Designing a nanobody against a LysM domain protein

The target was a LysM domain-containing protein from the bacterial family Dysgonomonadaceae, and the sequence used may cover just one domain. The binding site was mostly helical, with a few loop residues contributing. All structures and outcomes here were predicted by computer, and none was tested in the lab.

Target sequence: MEPVTPPVPHQEIKTVVLSEGKTLRLLALDLWGNREFWVYIYLANKDKIPNPNRVPSGTTLVLPEKSAYPINAADPHSVAKAKSLGDEVLRAF

Starting nanobody: QVQLQESGGGLVQPGGSLRLSCAASGTSKPILYMGWYRQAPGKERELVASITTSGFTDYAESVEGRFTISRDNVKNTLYLQMNSLKPEDTAMYYCRDIFGSSWGQGTQVTVSS

A model of the two together, with the target as the first chain:
């Protein structure tokens, strides 16, 4: 069988600009159905976010792929994992 | 700068076991989310298993029940216990700091008679 190497799937980097009045938690709720997934947005952008509780409007945020963790609001394991990671992150603030 | 070093690969017969290790250096804090990936010749790198500092684990379906990921947060060391190895597990295995995007150099696992 001749080797056929399909192209590596290209993962596009998606971004969003944080609107006035919106928090990482509200963005995670809108995107993925649960506030607890905010931590994945924070960690993808931590060099731009000194404090995850005070993210200015106008900040451009890289959005991680939903499949990467995975992010699934219907899966209690996924939500509990995100909450645990978020709690760990917040202990530093 | 996190640096990762894998070890423990080798040649093993089908049905055998190996234990991979990954030592992390360059940080004083536990790495929040670590994983093992593998890449067989001609294939894409794929996630095998991942673990958080609190012990939440996720496994690829192809290894669930056979592989066990674990970590030592004090030593910042990641482990993969691989049991019931099959020829299709043959690959270069990589350790990754998932949020930091650091990769190790890899350790080869070859399952062959």
């Amino acid at each position: 069988m001749e080797p056929v190497t399909p192209p590596v799937p290209h993962q596009e980097i998606k971004t969003v600009v944080l609107s006035e009045g919106k928090t990482l938690r509200l963005l995670a709720l809108d995107l993925w159905g649960n506030r607890e997934f905010w931590v994945y947005i924070y960690l993808a952008n931590k060099d731009k976010i000194p404090n995850p509780n005070r993210v200015p409007s106008g900040t451009t945020l890289v959005l991680p792929e939903k499949s990467a963790y995975p992010i699934n609001a219907a899966d209690p394991h996924s939500v509990a994992k995100a909450k645990s990671l978020g709690d760990e992150v917040l202990r530093a603030f | 700068q996190v640096q990762l070093q894998e070890s423990g690969g080798g040649l093993v017969q089908p049905g055998g076991s190996l234990r991979l290790s990954c030592a992390a250096s360059g940080t004083s804090k536990p790495i929040l989310y670590m994983g093992w990936y593998r890449q067989a010749p001609g294939k894409e790198r794929e996630l095998v298993a991942s673990i958080t500092t609190s012990g939440f684990t996720d496994y690829a379906e192809s290894v669930e029940g056979r592989f066990t990921i674990s970590r030592d947060n004090v030593k910042n060391t990641l482990y993969l216990q691989m049991n019931s190895l099959k020829p299709e597990d043959t690959a270069m295995y990589y350790c990754r700091d998932i949020f930091g995007s650091s990769w190790g150099q890899g350790t080869q696992v070859t399952v062959s008679s």

Residues were numbered sequentially along each chain, without an antibody numbering scheme. At the start, all three of the binder's recognition loops reached the target: CDR1 through Leu32 and Tyr33, CDR2 through Thr52, Ser54, Phe56, Thr57 and Asp58, and CDR3 through Phe99. Each trial changed the best design so far and was compared with it.

Trial 1. Tyr33Arg/Thr57Lys in the binder was expected to lower affinity for the target sharply. Tyr33 had rested against target Tyr69 and hydrogen-bonded to its backbone and to Lys81, while Thr57 had made a backbone hydrogen bond with target His77. The variant could not be placed reliably. Added positive charge near target Lys81 may have been unfavorable, though neither change was tried alone.

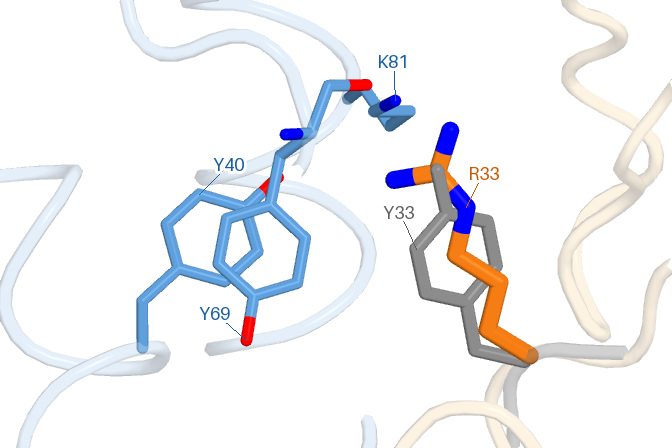
Tyr33Arg overlaid on the earlier pose, with the old side chain in gray, the new one in orange, and target Tyr40, Tyr69 and Lys81 in blue. Each close-up shows one of several predicted models, with close polar atoms joined by dashes; only those that persist from model to model count as bonds in the text.

Trial 2. With Tyr33Asp/Phe99Val, the binder was predicted to hold the target far less firmly, and no dependable complex emerged. Phe99 had nestled among target Tyr40, Leu43, Tyr69 and Leu85. Removing two rings and putting a charge beside this largely hydrophobic patch probably left it poorly covered.

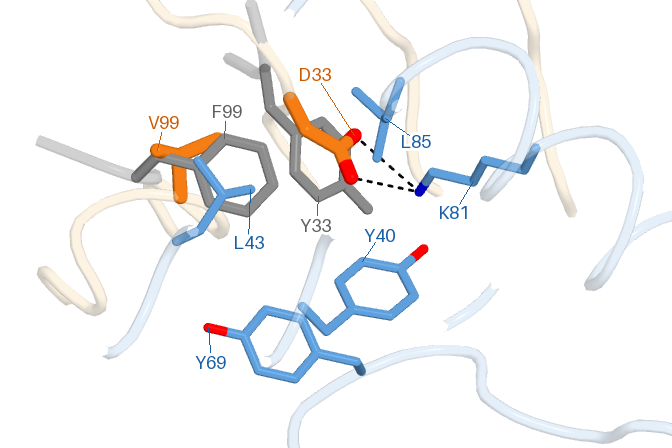
Tyr33Asp/Phe99Val beside target Tyr40, Leu43, Tyr69, Lys81 and Leu85.

Trial 3. Predicted affinity after Phe56Met was greatly reduced. The binder's ring had lain along a target helix, across His77, Ala80, Lys81 and Ser84, whereas the methionine variant found no clear binding position. A flexible chain was apparently a poor substitute for a broad, flat face.

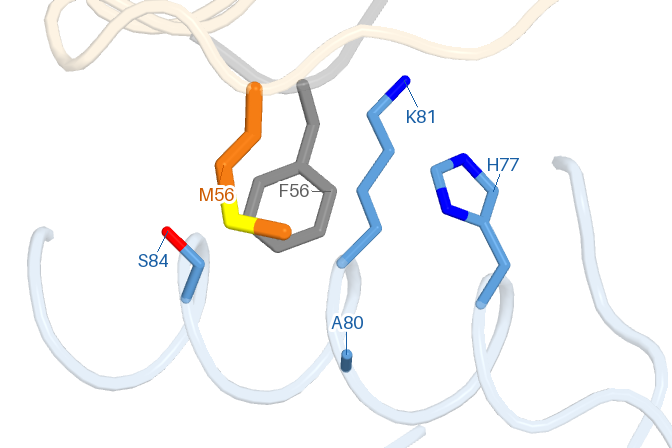
Phe56Met with target His77, Ala80, Lys81 and Ser84.

Trial 4. Thr52Gly was expected to weaken binding severely. Thr52 had touched target Lys81 and Leu85, and without its side chain the binder's placement became uncertain. Glycine may have left a gap, loosened CDR2, or both.

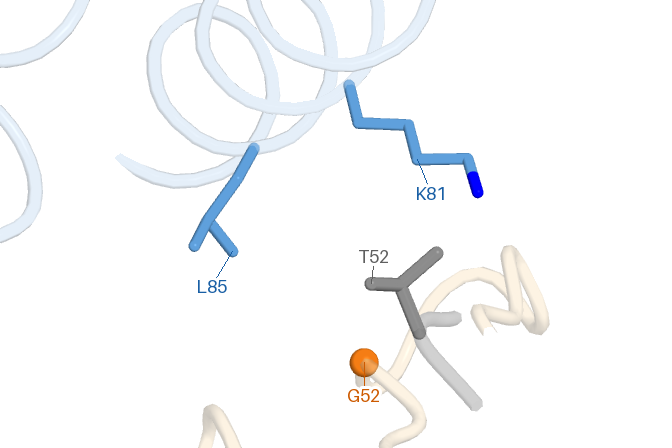
Thr52Gly next to target Lys81 and Leu85.

Trial 5. With Tyr33Trp/Phe99Val, the modelled binder held the target less firmly. In a shifted pose, Trp33 touched target Tyr40, Tyr69, Pro70 and Lys81 but lacked the tyrosine's hydrogen bonds. Val99 kept target Leu43 and reached Lys46, giving up Tyr40, Tyr69 and Leu85. Either loss could have contributed.

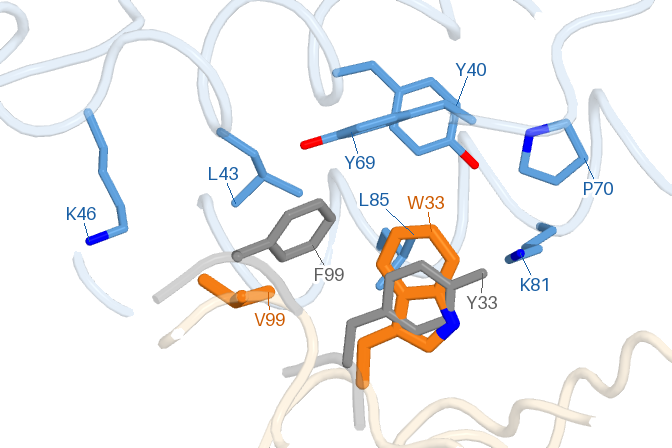
Tyr33Trp/Phe99Val among target Tyr40, Leu43, Lys46, Tyr69, Pro70, Lys81 and Leu85.

Trial 6. Computed affinity after Leu32Tyr/Phe99Val was reduced. Tyr32 kept the leucine's contacts with target Leu43 and Glu88 and added Val89, but Val99 touched only Leu43. The binder moved, pressing its Tyr33 against target Lys81 and its Asp58 against target His77. These gains seemingly fell short of replacing the phenylalanine ring.

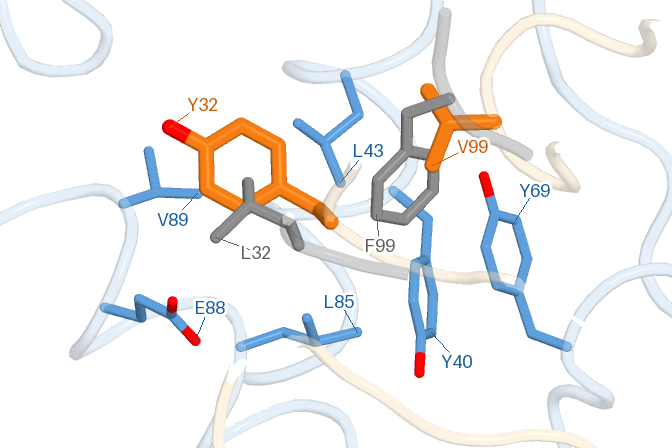
Leu32Tyr/Phe99Val with target Tyr40, Leu43, Tyr69, Leu85, Glu88 and Val89.

Trial 7. Ser54Ala/Ser101Pro in the binder was expected to raise affinity, and both changes were carried forward. Ser54 had hydrogen-bonded to target Ser84, which Ala54 only grazed, and position 101 had no lasting target contact before or after. As the binder resettled, its Tyr33 met target Tyr40 and its Ile98 met target Tyr69, while Phe99 left target Leu85. Proline may have stiffened CDR3 helpfully, but the changed residues' own contacts did not explain the gain, and neither could be credited alone.

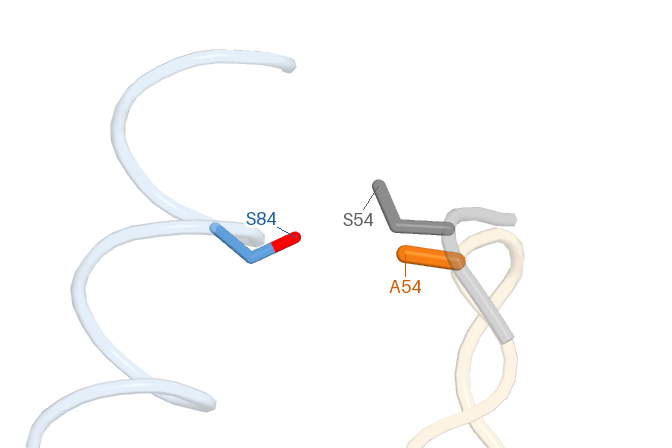
Ser54Ala beside target Ser84.

Trial 8. With Asp58Asn, the binder's predicted grip was much weaker. Asp58 had touched target Pro70, hydrogen-bonded to His77 and formed a salt bridge with Lys81. The variant had no trustworthy pose. Because asparagine is nearly the same size but neutral, the negative charge was probably what mattered.

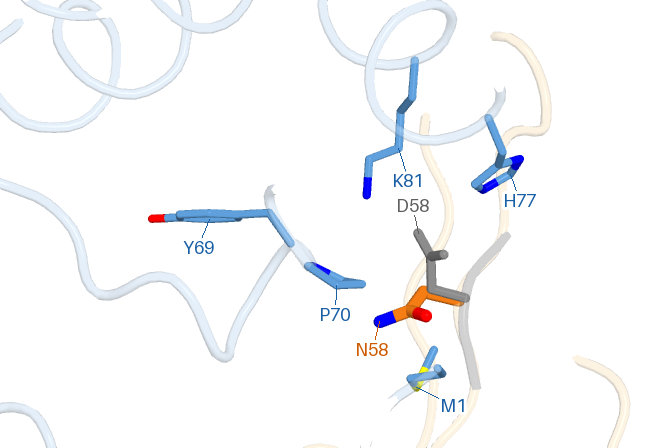
Asp58Asn overlaid on the earlier pose, near target Tyr69, Pro70, His77 and Lys81.

Trial 9. Predicted affinity after Phe56Tyr was essentially unchanged. Although the pose shifted, tyrosine covered the same target residues: His77, Ala80, Lys81 and Ser84. The shared ring appeared to do the work, with no clear benefit from the hydroxyl, and the best design so far kept Phe56.

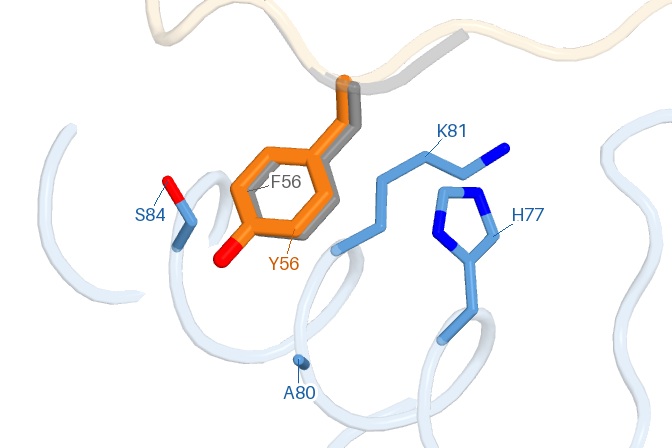
Phe56Tyr against target His77, Ala80, Lys81 and Ser84.

Trial 10. Asp58Tyr was expected to cut affinity steeply, and it left the binding arrangement unresolved. Tyrosine could not reproduce the salt bridge to target Lys81, and its bulk may also have crowded target Pro70 and His77.

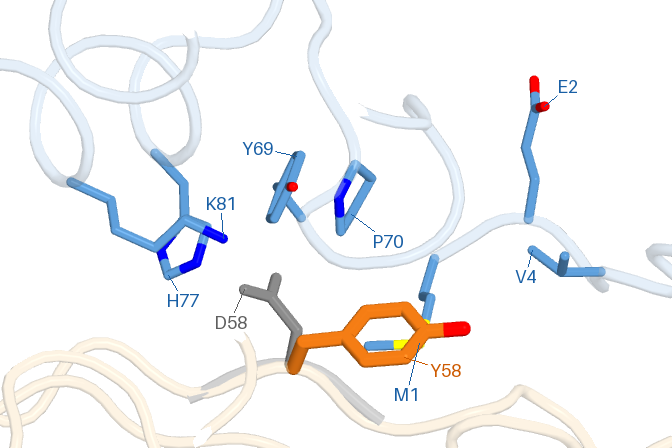
Asp58Tyr superimposed on the earlier pose, with target residues including Tyr69, Pro70, His77 and Lys81.

Trial 11. With Leu32Ile/Phe99Ile, the binder was predicted to hold the target less firmly. Position 32 still touched target Glu88. Phe99 had been contacting target Tyr40, Leu43, Ala44 and Tyr69, whereas Ile99 touched Leu43 and Lys46, making a backbone hydrogen bond with the latter. The binder shifted, parting its Tyr33 from target Tyr40 and its Ile98 from target Tyr69. The lost ring was a plausible cause, though the two changes were not separated.

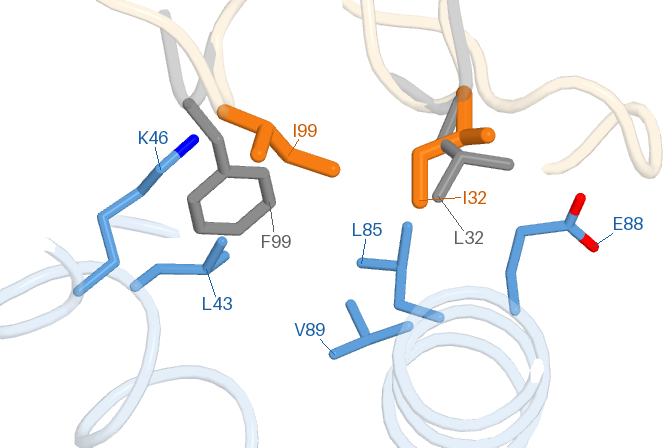
Leu32Ile/Phe99Ile, with the earlier binder laid onto the new pose, near target Leu43, Lys46, Leu85, Glu88 and Val89.

Trial 12. Computed affinity after Phe56Leu/Thr57Val fell heavily, with no reliable structure to inspect. Leucine removed the ring that had spanned the target helix from His77 to Ser84. Valine could in principle have kept the backbone hydrogen bond with target His77, but its share in the result was unknown.

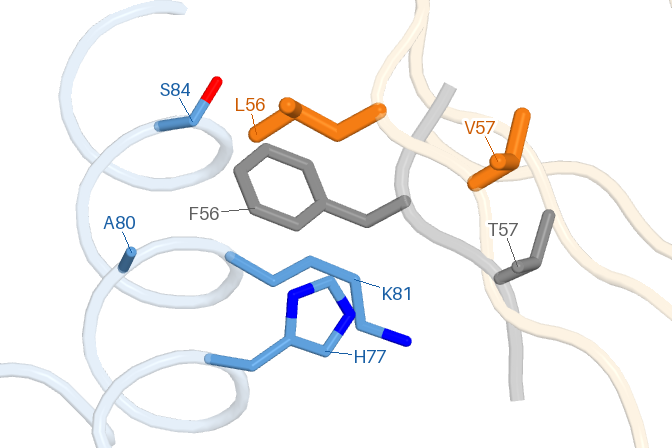
Phe56Leu/Thr57Val with target His77, Ala80, Lys81 and Ser84.

Trial 13. Phe99Arg in the binder was expected to lower affinity drastically, and no convincing complex formed. The target patch of Tyr40, Leu43, Ala44 and Tyr69 had accommodated a nonpolar ring and presumably offered little to offset the cost of burying a charge.

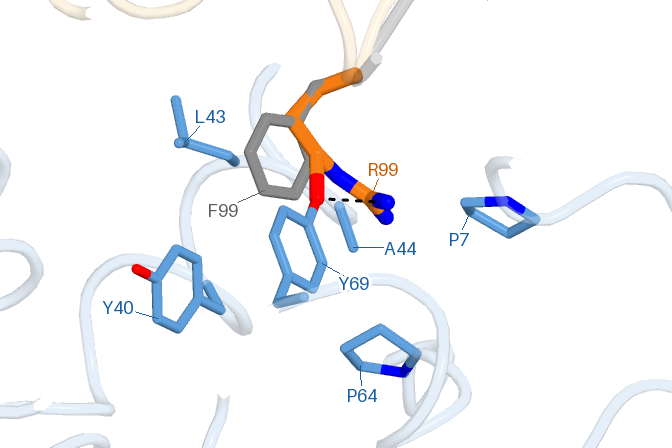
Phe99Arg among target Pro7, Tyr40, Leu43, Ala44, Pro64 and Tyr69.

Trial 14. With Tyr33Val, the modelled binder held the target more firmly, and this became the best design so far. Valine kept contact with target Tyr69 and Leu85 while giving up Tyr40 and the hydrogen bond to Lys81. A shift in pose brought in the nanobody's framework: Tyr37 hydrogen-bonded to the backbone of target Ala68, and Leu47 leaned on target Tyr69. Binder Phe99 also reached target Pro64. The smaller side chain may have let the binder settle into a better overall fit.

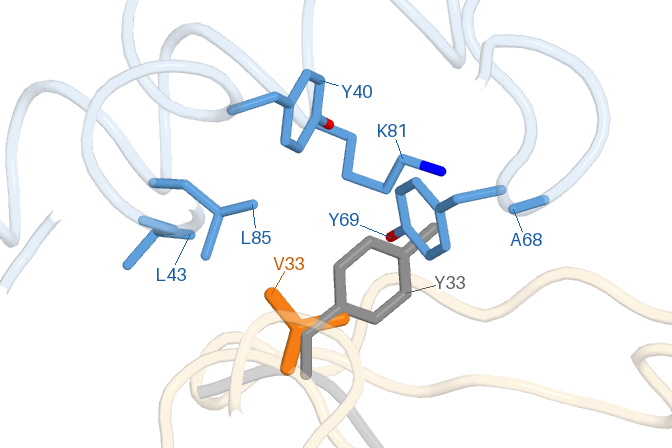
Tyr33Val with target Tyr40, Leu43, Ala68, Tyr69, Lys81 and Leu85.

Trial 15. Predicted affinity after Phe99Trp was much reduced. Phenylalanine had fitted among target Tyr40, Leu43, Pro64 and Tyr69, but the tryptophan variant could not be positioned with any certainty. Though also aromatic, its double ring was probably too large for the space.

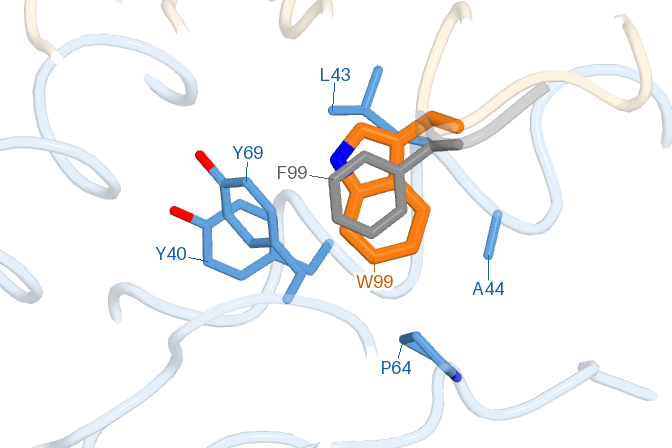
Phe99Trp overlaid on the earlier pose, near target Tyr40, Leu43, Ala44, Pro64 and Tyr69.

Trial 16. Phe56Leu, this time alone, was expected to weaken binding greatly. Leucine retained target Lys81 but lost His77, Ala80 and Ser84. Together with the methionine and tyrosine results, this suggested that hydrophobicity was not enough and that the helix called for a flat ring.

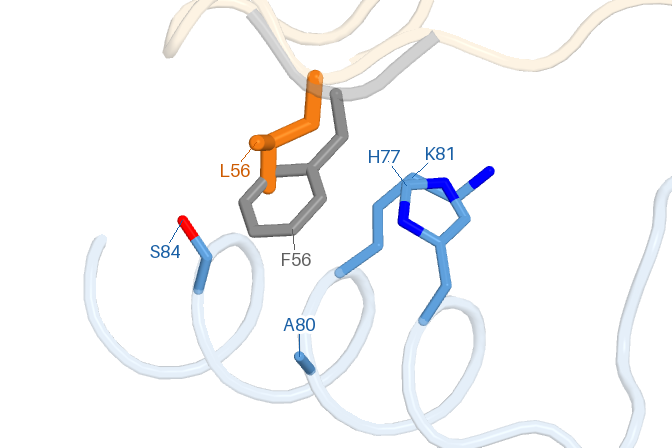
Phe56Leu beside target His77, Ala80, Lys81 and Ser84.

Trial 17. With Asp58Gly/Arg96Ser, the binder was predicted to hold the target far less firmly, and its placement was unclear. Glycine removed the side chain that had engaged target Pro70, His77 and Lys81, so the outcome matched the other Asp58 replacements. Binder Arg96 had made no persistent target contact, though an indirect effect on CDR3 remained possible.

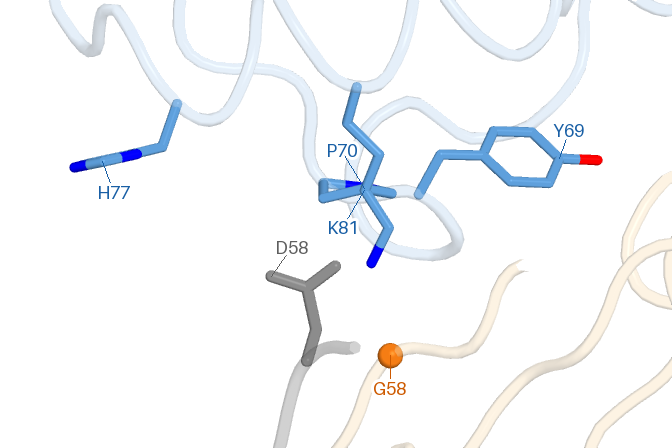
Asp58Gly with target Tyr69, Pro70, His77 and Lys81.

The best design overall came from trial 14 and carried Tyr33Val/Ser54Ala/Ser101Pro. Its predicted binding was far better than the starting nanobody's, and its interface was modelled with confidence.

Final nanobody: QVQLQESGGGLVQPGGSLRLSCAASGTSKPILVMGWYRQAPGKERELVASITTAGFTDYAESVEGRFTISRDNVKNTLYLQMNSLKPEDTAMYYCRDIFGPSWGQGTQVTVSS

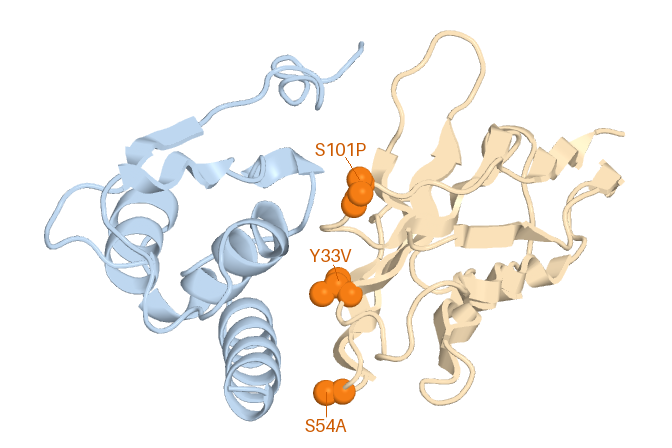
The whole final complex, with the target in pale blue, the binder in pale orange and the side chains that differ from the start as orange spheres.

The predictions favored a binder that gripped two neighboring surfaces. Along the target helix from His77 to Leu85, they favored phenylalanine or tyrosine at binder position 56, aspartate at 58 to pair with target Lys81 and His77, and threonine over glycine at 52. Hydrogen bonds from binder Thr53 to target Glu88 and from binder Thr57 to target His77 completed this side.

At the target patch of Tyr40, Leu43, Pro64 and Tyr69, the predictions favored phenylalanine at binder position 99, with a small hydrophobic valine at 33 and support from binder Tyr37, Leu47 and Ile98. Binder Ala54 and Pro101 were favored as a pair. The changes to avoid were a nonaromatic side chain at 56, loss of the charge at 58, glycine at 52, and arginine or tryptophan at 99. Charged residues at 33 and valine or isoleucine at 99 also fared poorly, although they were only tried alongside other changes.